# Reading side-chain swaps in a minibinder for a VapC toxin

The target is a VapC family toxin of a type II toxin-antitoxin system from Cyanophyceae.

Target sequence: MKSVFADTGYWIALLDPNDTLHVKALDVSIALEFERIITSEMVLAEVLNYFAHRGSFLRVAAVSLIRSLRSNFSIEIISHTAINLFQQALELYEQRPDKS

Starting binder: SFEKELREELKEAVEELKEEGEAEDKEVATEVLEEAVKELLKEENGGEDDVENVVFPHTSLDENGERRLYVLVFPEQGFFVFKFNLDN

Predicted complex (target, then binder):
């Protein structure tokens, strides 16, 4: 199973039927059905900002997408807090030459 | 699995749309597909509010000139994209 990072352009193309990469994004989403998707809180904030003034339908769609991503255990959303915890875990890992 | 149940419910709705020649009518397809998802959710647990704003039908042609219908949905159970062939 591969891990794939999804950036702002991917989510925008997926939601916006007028985006020139819309169909490509839909096909990519289907191809990633069995893959682990990684994205970040900053990416999702950019998606919300992009759709904030593009009509109520797309604004609601962006909120709905983000709620679905947050509830899906197969999708990883990287946060500032998670980065700090990773640095702490890496430090502890270096102190354990034989992991258990 | 919920995804499998959702796929089957949408497939039945897509077949109905194909029989009526309405699969490329965005407003009709949206209404029919939203109702199909709503009926599934009523049977499962009553998560009806997630359906009304999350069904995105989009048609295109594949490389062989056959019509495809993509259905993007955002139920509380997750994010899903399905692809159906309209030219059997």
């Amino acid at each position: 199973m591969k891990s794939v990072f999804a950036d702002t352009g991917y989510w925008i193309a997926l939601l916006d039927p007028n985006d020139t990469l819309h169909v490509k994004a839909l096909d990519v989403s289907i191809a990633l059905e069995f893959e682990r998707i990684i994205t970040s809180e900053m990416v999702l904030a950019e998606v919300l900002n992009y759709f904030a003034h593009r009509g109520s339908f797309l604004r609601v769609a962006a909120v709905s997408l983000i709620r679905s991503l947050r509830s899906n255990f197969s999708i990883e959303i990287i946060s500032h807090t998670a980065i700090n915890l990773f640095q702490q875990a890496l430090e502890l890992y270096e102190q354990r030459p034989d992991k258990s | 699995s919920f995804e499998k149940e959702l796929r089957e419910e949408l497939k039945e709705a897509v077949e109905e749309l194909k029989e009526e020649g309405e699969a490329e009518d965005k407003e009709v397809a949206t209404e029919v597909l939203e109702e199909a998802v709503k009926e599934l959710l009523k049977e499962e647990n009553g998560g009806e509010d997630d359906v009304e704003n999350v069904v995105f039908p989009h048609t295109s042609l594949d490389e062989n000139g056959e019509r495809r219908l993509y259905v993007l949905v955002f139920p509380e159970q997750g994010f899903f994209v399905f692809k159906f062939n309209l030219d059997n």

Every structure and every shift in binding described here is computed, not measured.

## The first two strands

Design 1 makes the swaps R7K, N53F and H58V in the template, the best binder so far and initially the starting one. Binder R7 grazes target E33, N53 has no steady partner, and H58 rests against target H22 and L26. Is this version a better binder?

Prediction: No, it is a poorer one. No reliable bound structure emerges. A short valine may not reach the histidine's partners, but the three swaps cannot be judged separately.

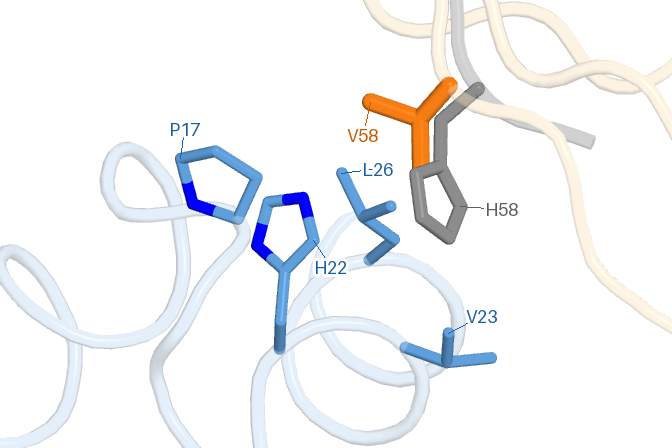
Binder swap H58V, with the old side chain gray, the new one orange, and target P17, H22, V23 and L26 blue. The close-ups each come from a single predicted structure, whose polar contacts are dashed; a bond that most other predictions lack is treated as absent in the text.

Design 2 tries F74S on the binder's second strand, where phenylalanine lies against target L15, S64 and L65. Would you keep it or drop it?

Prediction: Drop it; modelled binding suffers badly. The binder's placement becomes uncertain, probably because small, polar serine cannot cover this largely hydrophobic patch.

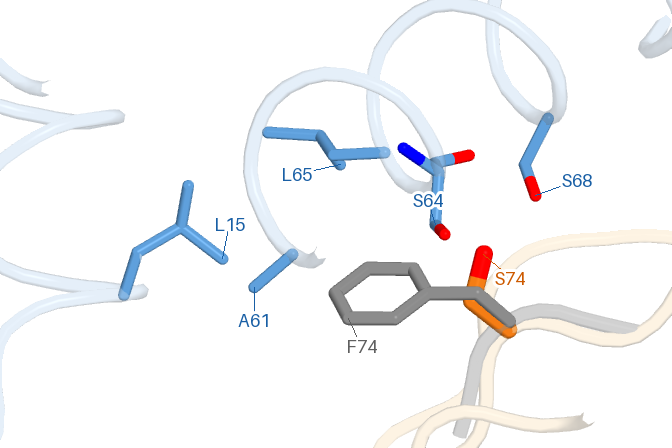
F74S, laid onto the template's pose, near target L15, S64 and L65.

## The loop beside target S68

Design 3 combines K4E, V14I and P75T. Binder K4 and V14, on the first helix, make no lasting target contact, while the backbone of P75 hydrogen-bonds to target S68. How does the variant's affinity compare with the template's?

Prediction: The two match closely, and the template stays. T75 keeps the hydrogen bond, plausibly because a backbone bond needs no particular side chain. Binder V81 also reaches target L26, with no evident overall benefit.

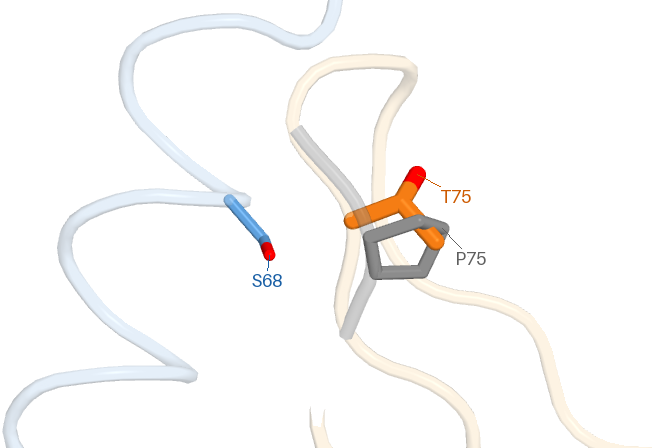
P75T beside target S68.

Design 4 introduces G78Q at a binder loop glycine that only brushes target S68. Does it leave binding intact?

Prediction: No, it is expected to impair binding severely. There is no dependable pose to inspect. Glycine fits tight spaces and allows unusual backbone angles, and this loop may need either property.

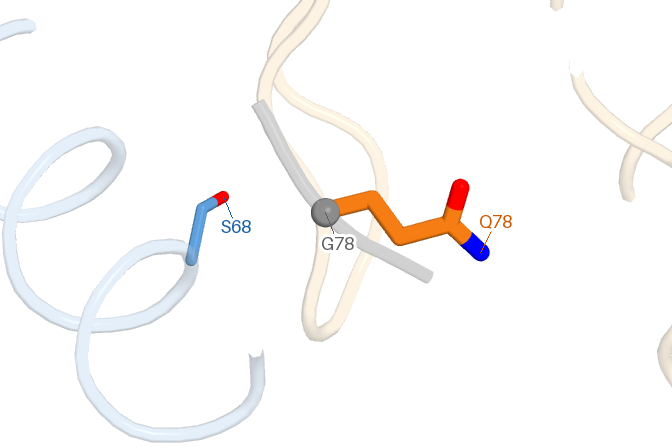
G78Q, overlaid on the template's pose, next to target S68.

Design 5 makes F79W in the same loop, where phenylalanine nestles among target W11, L14, L65 and L69. Does the swap tend to improve or spoil binding?

Prediction: It tends to spoil it. The new contacts cannot be assigned with confidence, but tryptophan's double ring may be too large for this hydrophobic pocket.

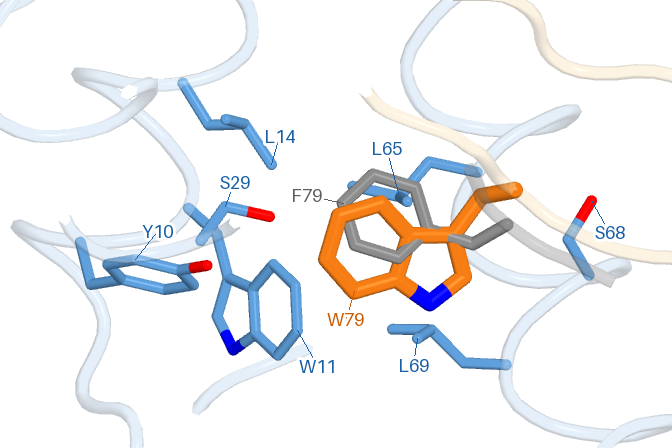
F79W among target W11, L14, L65 and L69.

## Across the face of the sheet

Design 6 brings together N53Y, V54Y and G78T. Binder N53 lacks a stable contact, V54 on the first strand touches target S64, and G78 skims target S68. Is this a better binder than the template?

Prediction: No, its computed binding is weaker, and its pose is unresolved. Losing glycine 78 is a plausible cause, given design 4, though either tyrosine could contribute.

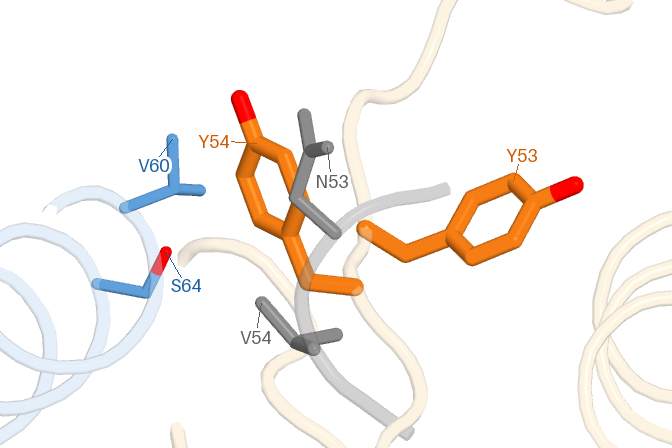
V54Y and N53Y with target V60 and S64.

Design 7 carries Y70L, P75L and K83Y. Binder Y70 spans target V23, L26, D27 and I30 and hydrogen-bonds to D27. P75 bonds through its backbone to target S68, and K83 leans on target I30. Keep it or drop it?

Prediction: Drop it; predicted binding falls steeply. No convincing complex forms. Leucine has neither tyrosine's broad ring nor its hydroxyl, which could explain the loss, but the other swaps remain suspects.

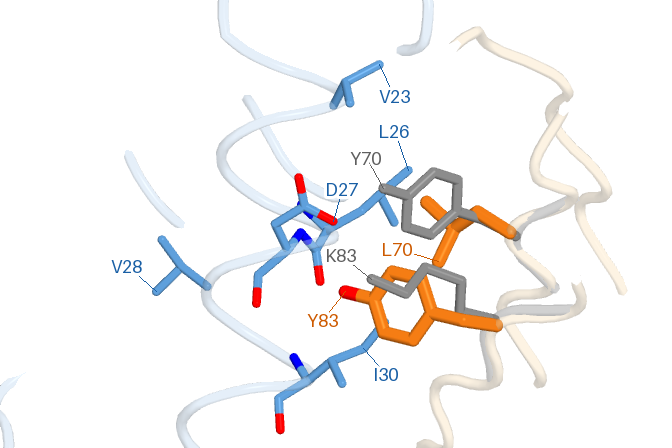
Y70L and K83Y, placed on the template's pose, facing target V23, L26, D27 and I30.

Design 8 tests R7M, Y70F and L72F. Binder R7 lightly contacts target E33, Y70 supplies that packing and the bond to target D27, and L72 just reaches target L14 and L15. How does its affinity compare?

Prediction: It falls far short of the template, with no trustworthy pose. F70 keeps the ring but cannot make the hydrogen bond, while F72 may crowd its neighbours. No single swap is isolated as the cause.

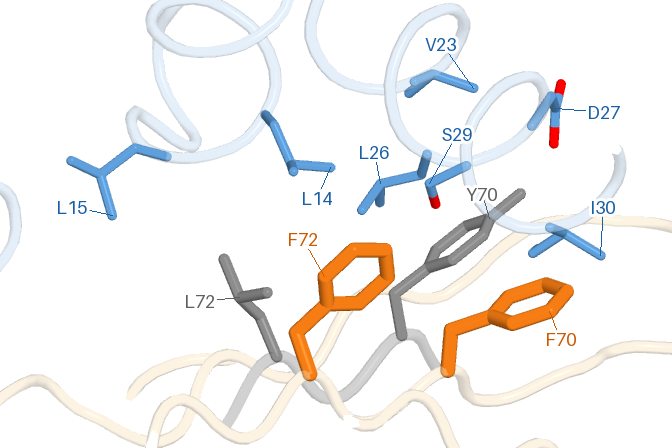
Y70F and L72F with target L14, L15, V23, L26, D27 and I30.

Design 9 makes only V81L, on the binder's third strand, where valine meets target I30. Does binding survive unharmed?

Prediction: No, modelled binding is greatly impaired, and the binder has no clear position. Leucine is just one carbon larger, but it reaches farther and lacks the beta branching that suits strands. The fit here is probably tight.

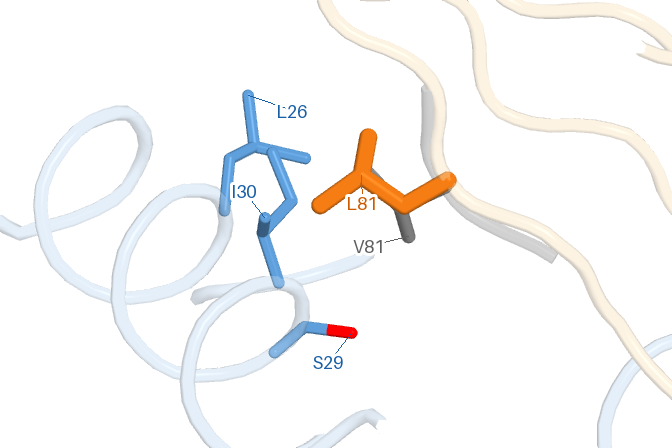
V81L, superimposed on the template's pose, beside target L26, S29 and I30.

## The patch around target L65

Design 10 applies F74Y, adding a hydroxyl to the binder ring that contacts target L15, S64 and L65. Is that likely to help or hurt binding?

Prediction: It hurts a great deal. With no reliable structure, the reason is a guess: the hydroxyl may be forced into a cramped spot without a hydrogen-bond partner.

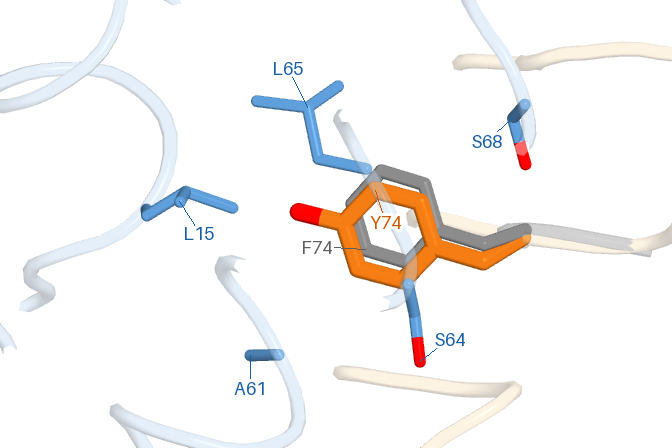
F74Y, laid onto the template's pose, near target L15, S64 and L65.

Design 11 applies F74I, replacing that same ring against target L15, S64 and L65 with a branched aliphatic chain. Is this version the better binder?

Prediction: Yes, by a wide margin, and it becomes the template. I74 retains target S64 and L65 but gives up L15. Binder G78 gains a backbone-to-backbone hydrogen bond with target S68, F79 reaches target I37, and V81 meets target L26. A compact side chain that is still hydrophobic, unlike serine, seems to let the surrounding binder settle closer.

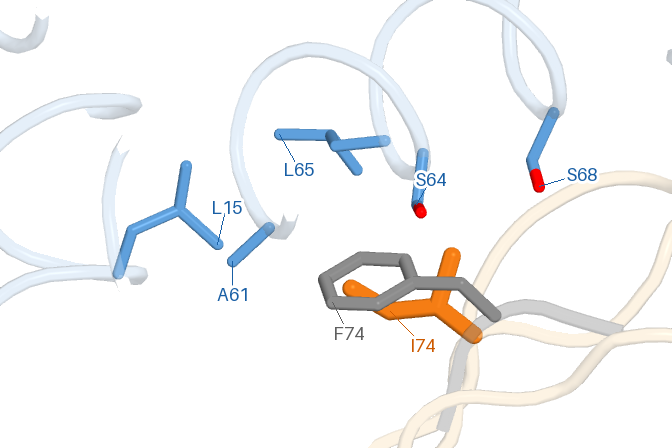
F74I near target L15, S64 and L65.

Design 12 adds F79S. In the template, binder F79 sits among target W11, L14, I37, L65 and L69. Would you keep this swap?

Prediction: Drop it; computed binding suffers. S79 makes only glancing contact with target L65 and S68, presumably leaving the pocket underfilled. A contact gained between binder K83 and target I30 does not compensate.

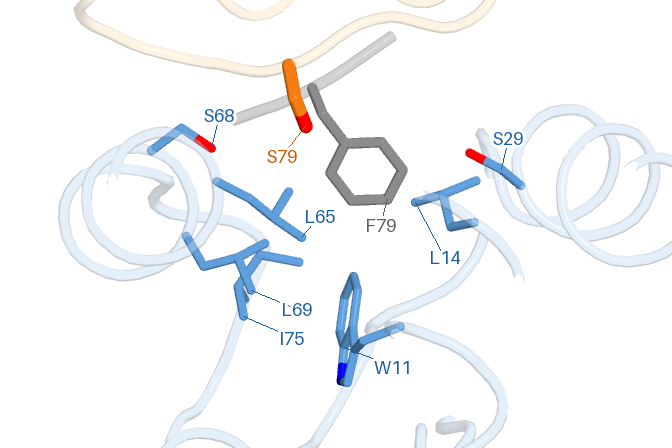
F79S among target W11, L14, L65, S68 and L69.

## The edge near target D27

Design 13 makes K83T on the binder's third strand, where the template's lysine forms a salt bridge with target D27. How do the two compare in affinity?

Prediction: They are about level, so the template keeps K83. T83 trades the salt bridge for packing against target I30. The two interactions may be of similar, modest value.

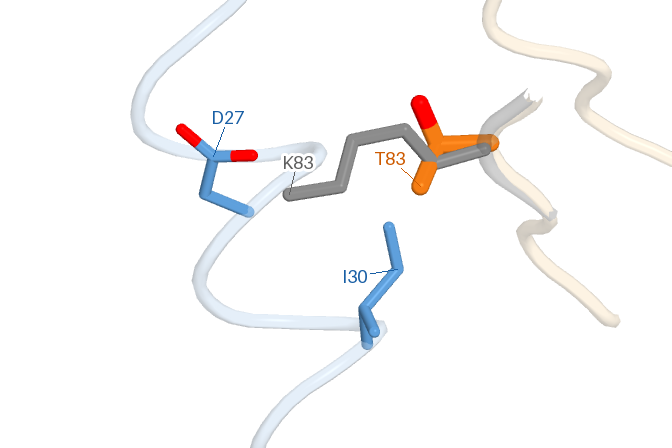
K83T with target D27 and I30.

Design 14 reverses a charge with R68D on the binder's second strand. The arginine makes only faint contact with target V23 and D27. Does the swap leave binding intact?

Prediction: Yes, and predicted binding improves, so R68D joins F74I in the template. D68 has no steady target partner, and the salt bridge from binder K83 to target D27 disappears. These contacts do not explain the gain.

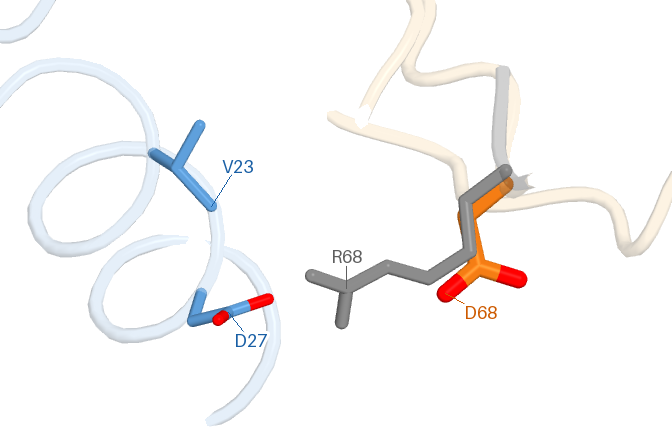
R68D with target V23 and D27.

## The first strand and the surface around target F57

Design 15 combines V54F, F56M and F79I. Binder V54 now only grazes target S64, F56 lies on target F57 and A61, and F79 contacts target W11, L14, I37, L65, L69 and I75. Does the set tend to improve or spoil binding?

Prediction: It tends to improve it, and all three swaps enter the template. F54 covers target F57, V60 and A61, M56 touches target P17 and F57, and I79 holds target W11, L65 and L69. Target S68 gains a hydrogen bond to the backbone of binder P75 and loses its backbone-to-backbone bond with G78. Wider hydrophobic coverage by the first strand may outweigh the smaller residue at 79, but the credit belongs to the set.

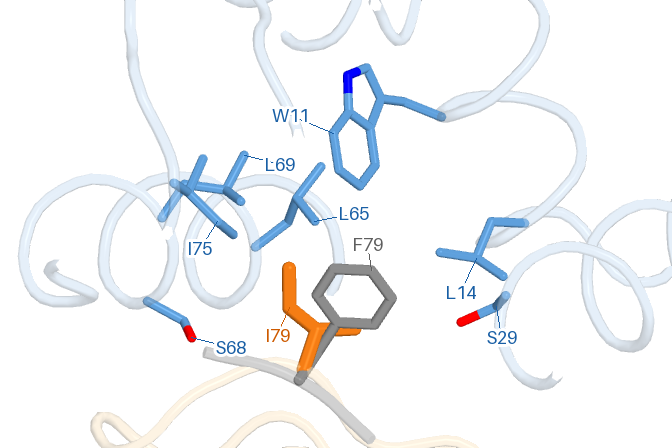
F79I among target W11, L14, L65 and L69.

Design 16 tries M56V, S60Y and K83Y. Binder M56 rests on target P17 and F57, S60 touches target V23, and K83 again pairs with target D27. Is the result a better binder?

Prediction: No, it is expected to be much poorer, and no pose is convincing. Valine may be too short, or the tyrosines too bulky. K83Y also appears in design 7, but never alone, so its role is uncertain.

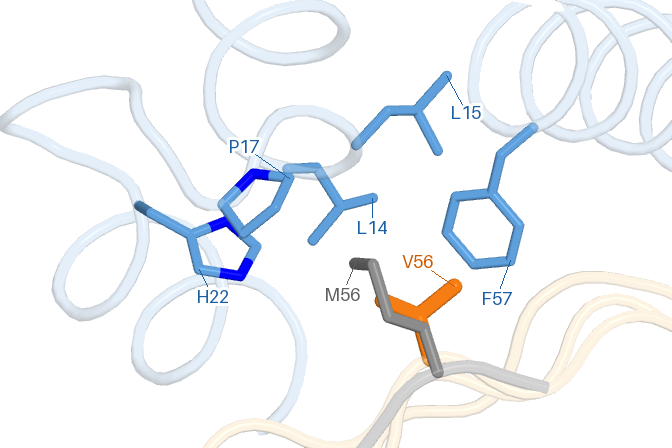
M56V, overlaid on the template's pose, near target L15, P17 and F57.

Design 17 makes E3R, M56Q and I74S. Binder E3 lies near the similarly charged target E33, M56 contacts target P17 and F57, and I74 presses on target S64 and L65. Would you keep this variant or drop it?

Prediction: Drop it; modelled binding weakens. R3 forms a salt bridge with target E33, and Q56 touches target P17 and hydrogen-bonds to the backbone of L15. S74 hydrogen-bonds to target S64 and S68, and binder H58 picks up target L26. The new polar bonds probably fail to repay the lost hydrophobic packing, since polar groups must shed water to form them.

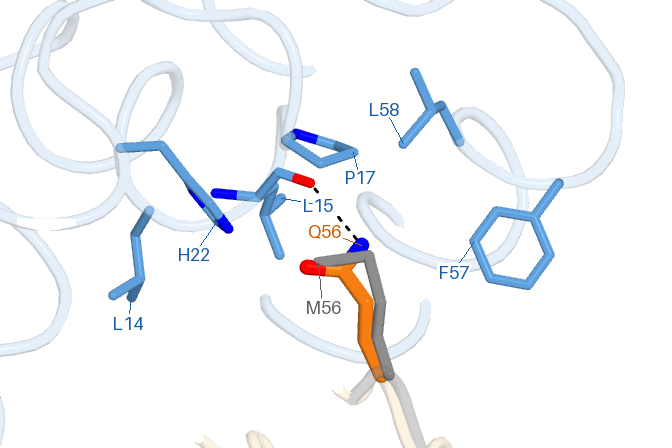
M56Q near target L15, P17 and F57.

## The whole interface

The best overall is design 15, carrying V54F, F56M, R68D, F74I and F79I. It is predicted to bind far better than the start, with a confidently modelled interface.

Final binder: SFEKELREELKEAVEELKEEGEAEDKEVATEVLEEAVKELLKEENGGEDDVENFVMPHTSLDENGERDLYVLVIPEQGIFVFKFNLDN

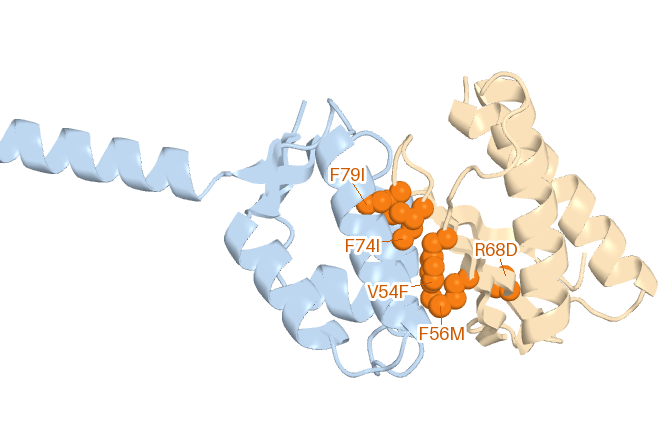
The final complex, with the target pale blue, the binder pale orange, and side chains that differ from the start as orange spheres.

The predictions favor closely fitted hydrophobic side chains against this target's helices. At binder position 74, facing target S64 and L65, isoleucine does much better than phenylalanine, while serine and tyrosine do much worse. Position 79 suits phenylalanine or, alongside F54 and M56, isoleucine. Those two first-strand residues cover the surface around target F57, though they are supported only as part of that set.

The predictions also favor keeping binder V81 against target I30 and G78 in the loop whose backbone bonds to target S68 and S71. Y70, with its hydrogen bond to target D27, and H58 look worth retaining, although neither is swapped alone. Aspartate is preferred to arginine at binder position 68 for unclear reasons, and position 83 accepts lysine or threonine.

The changes to avoid, by these predictions, are extra bulk at binder positions 78, 79 and 81, and polar side chains in place of the hydrophobic ones at 74 and 79.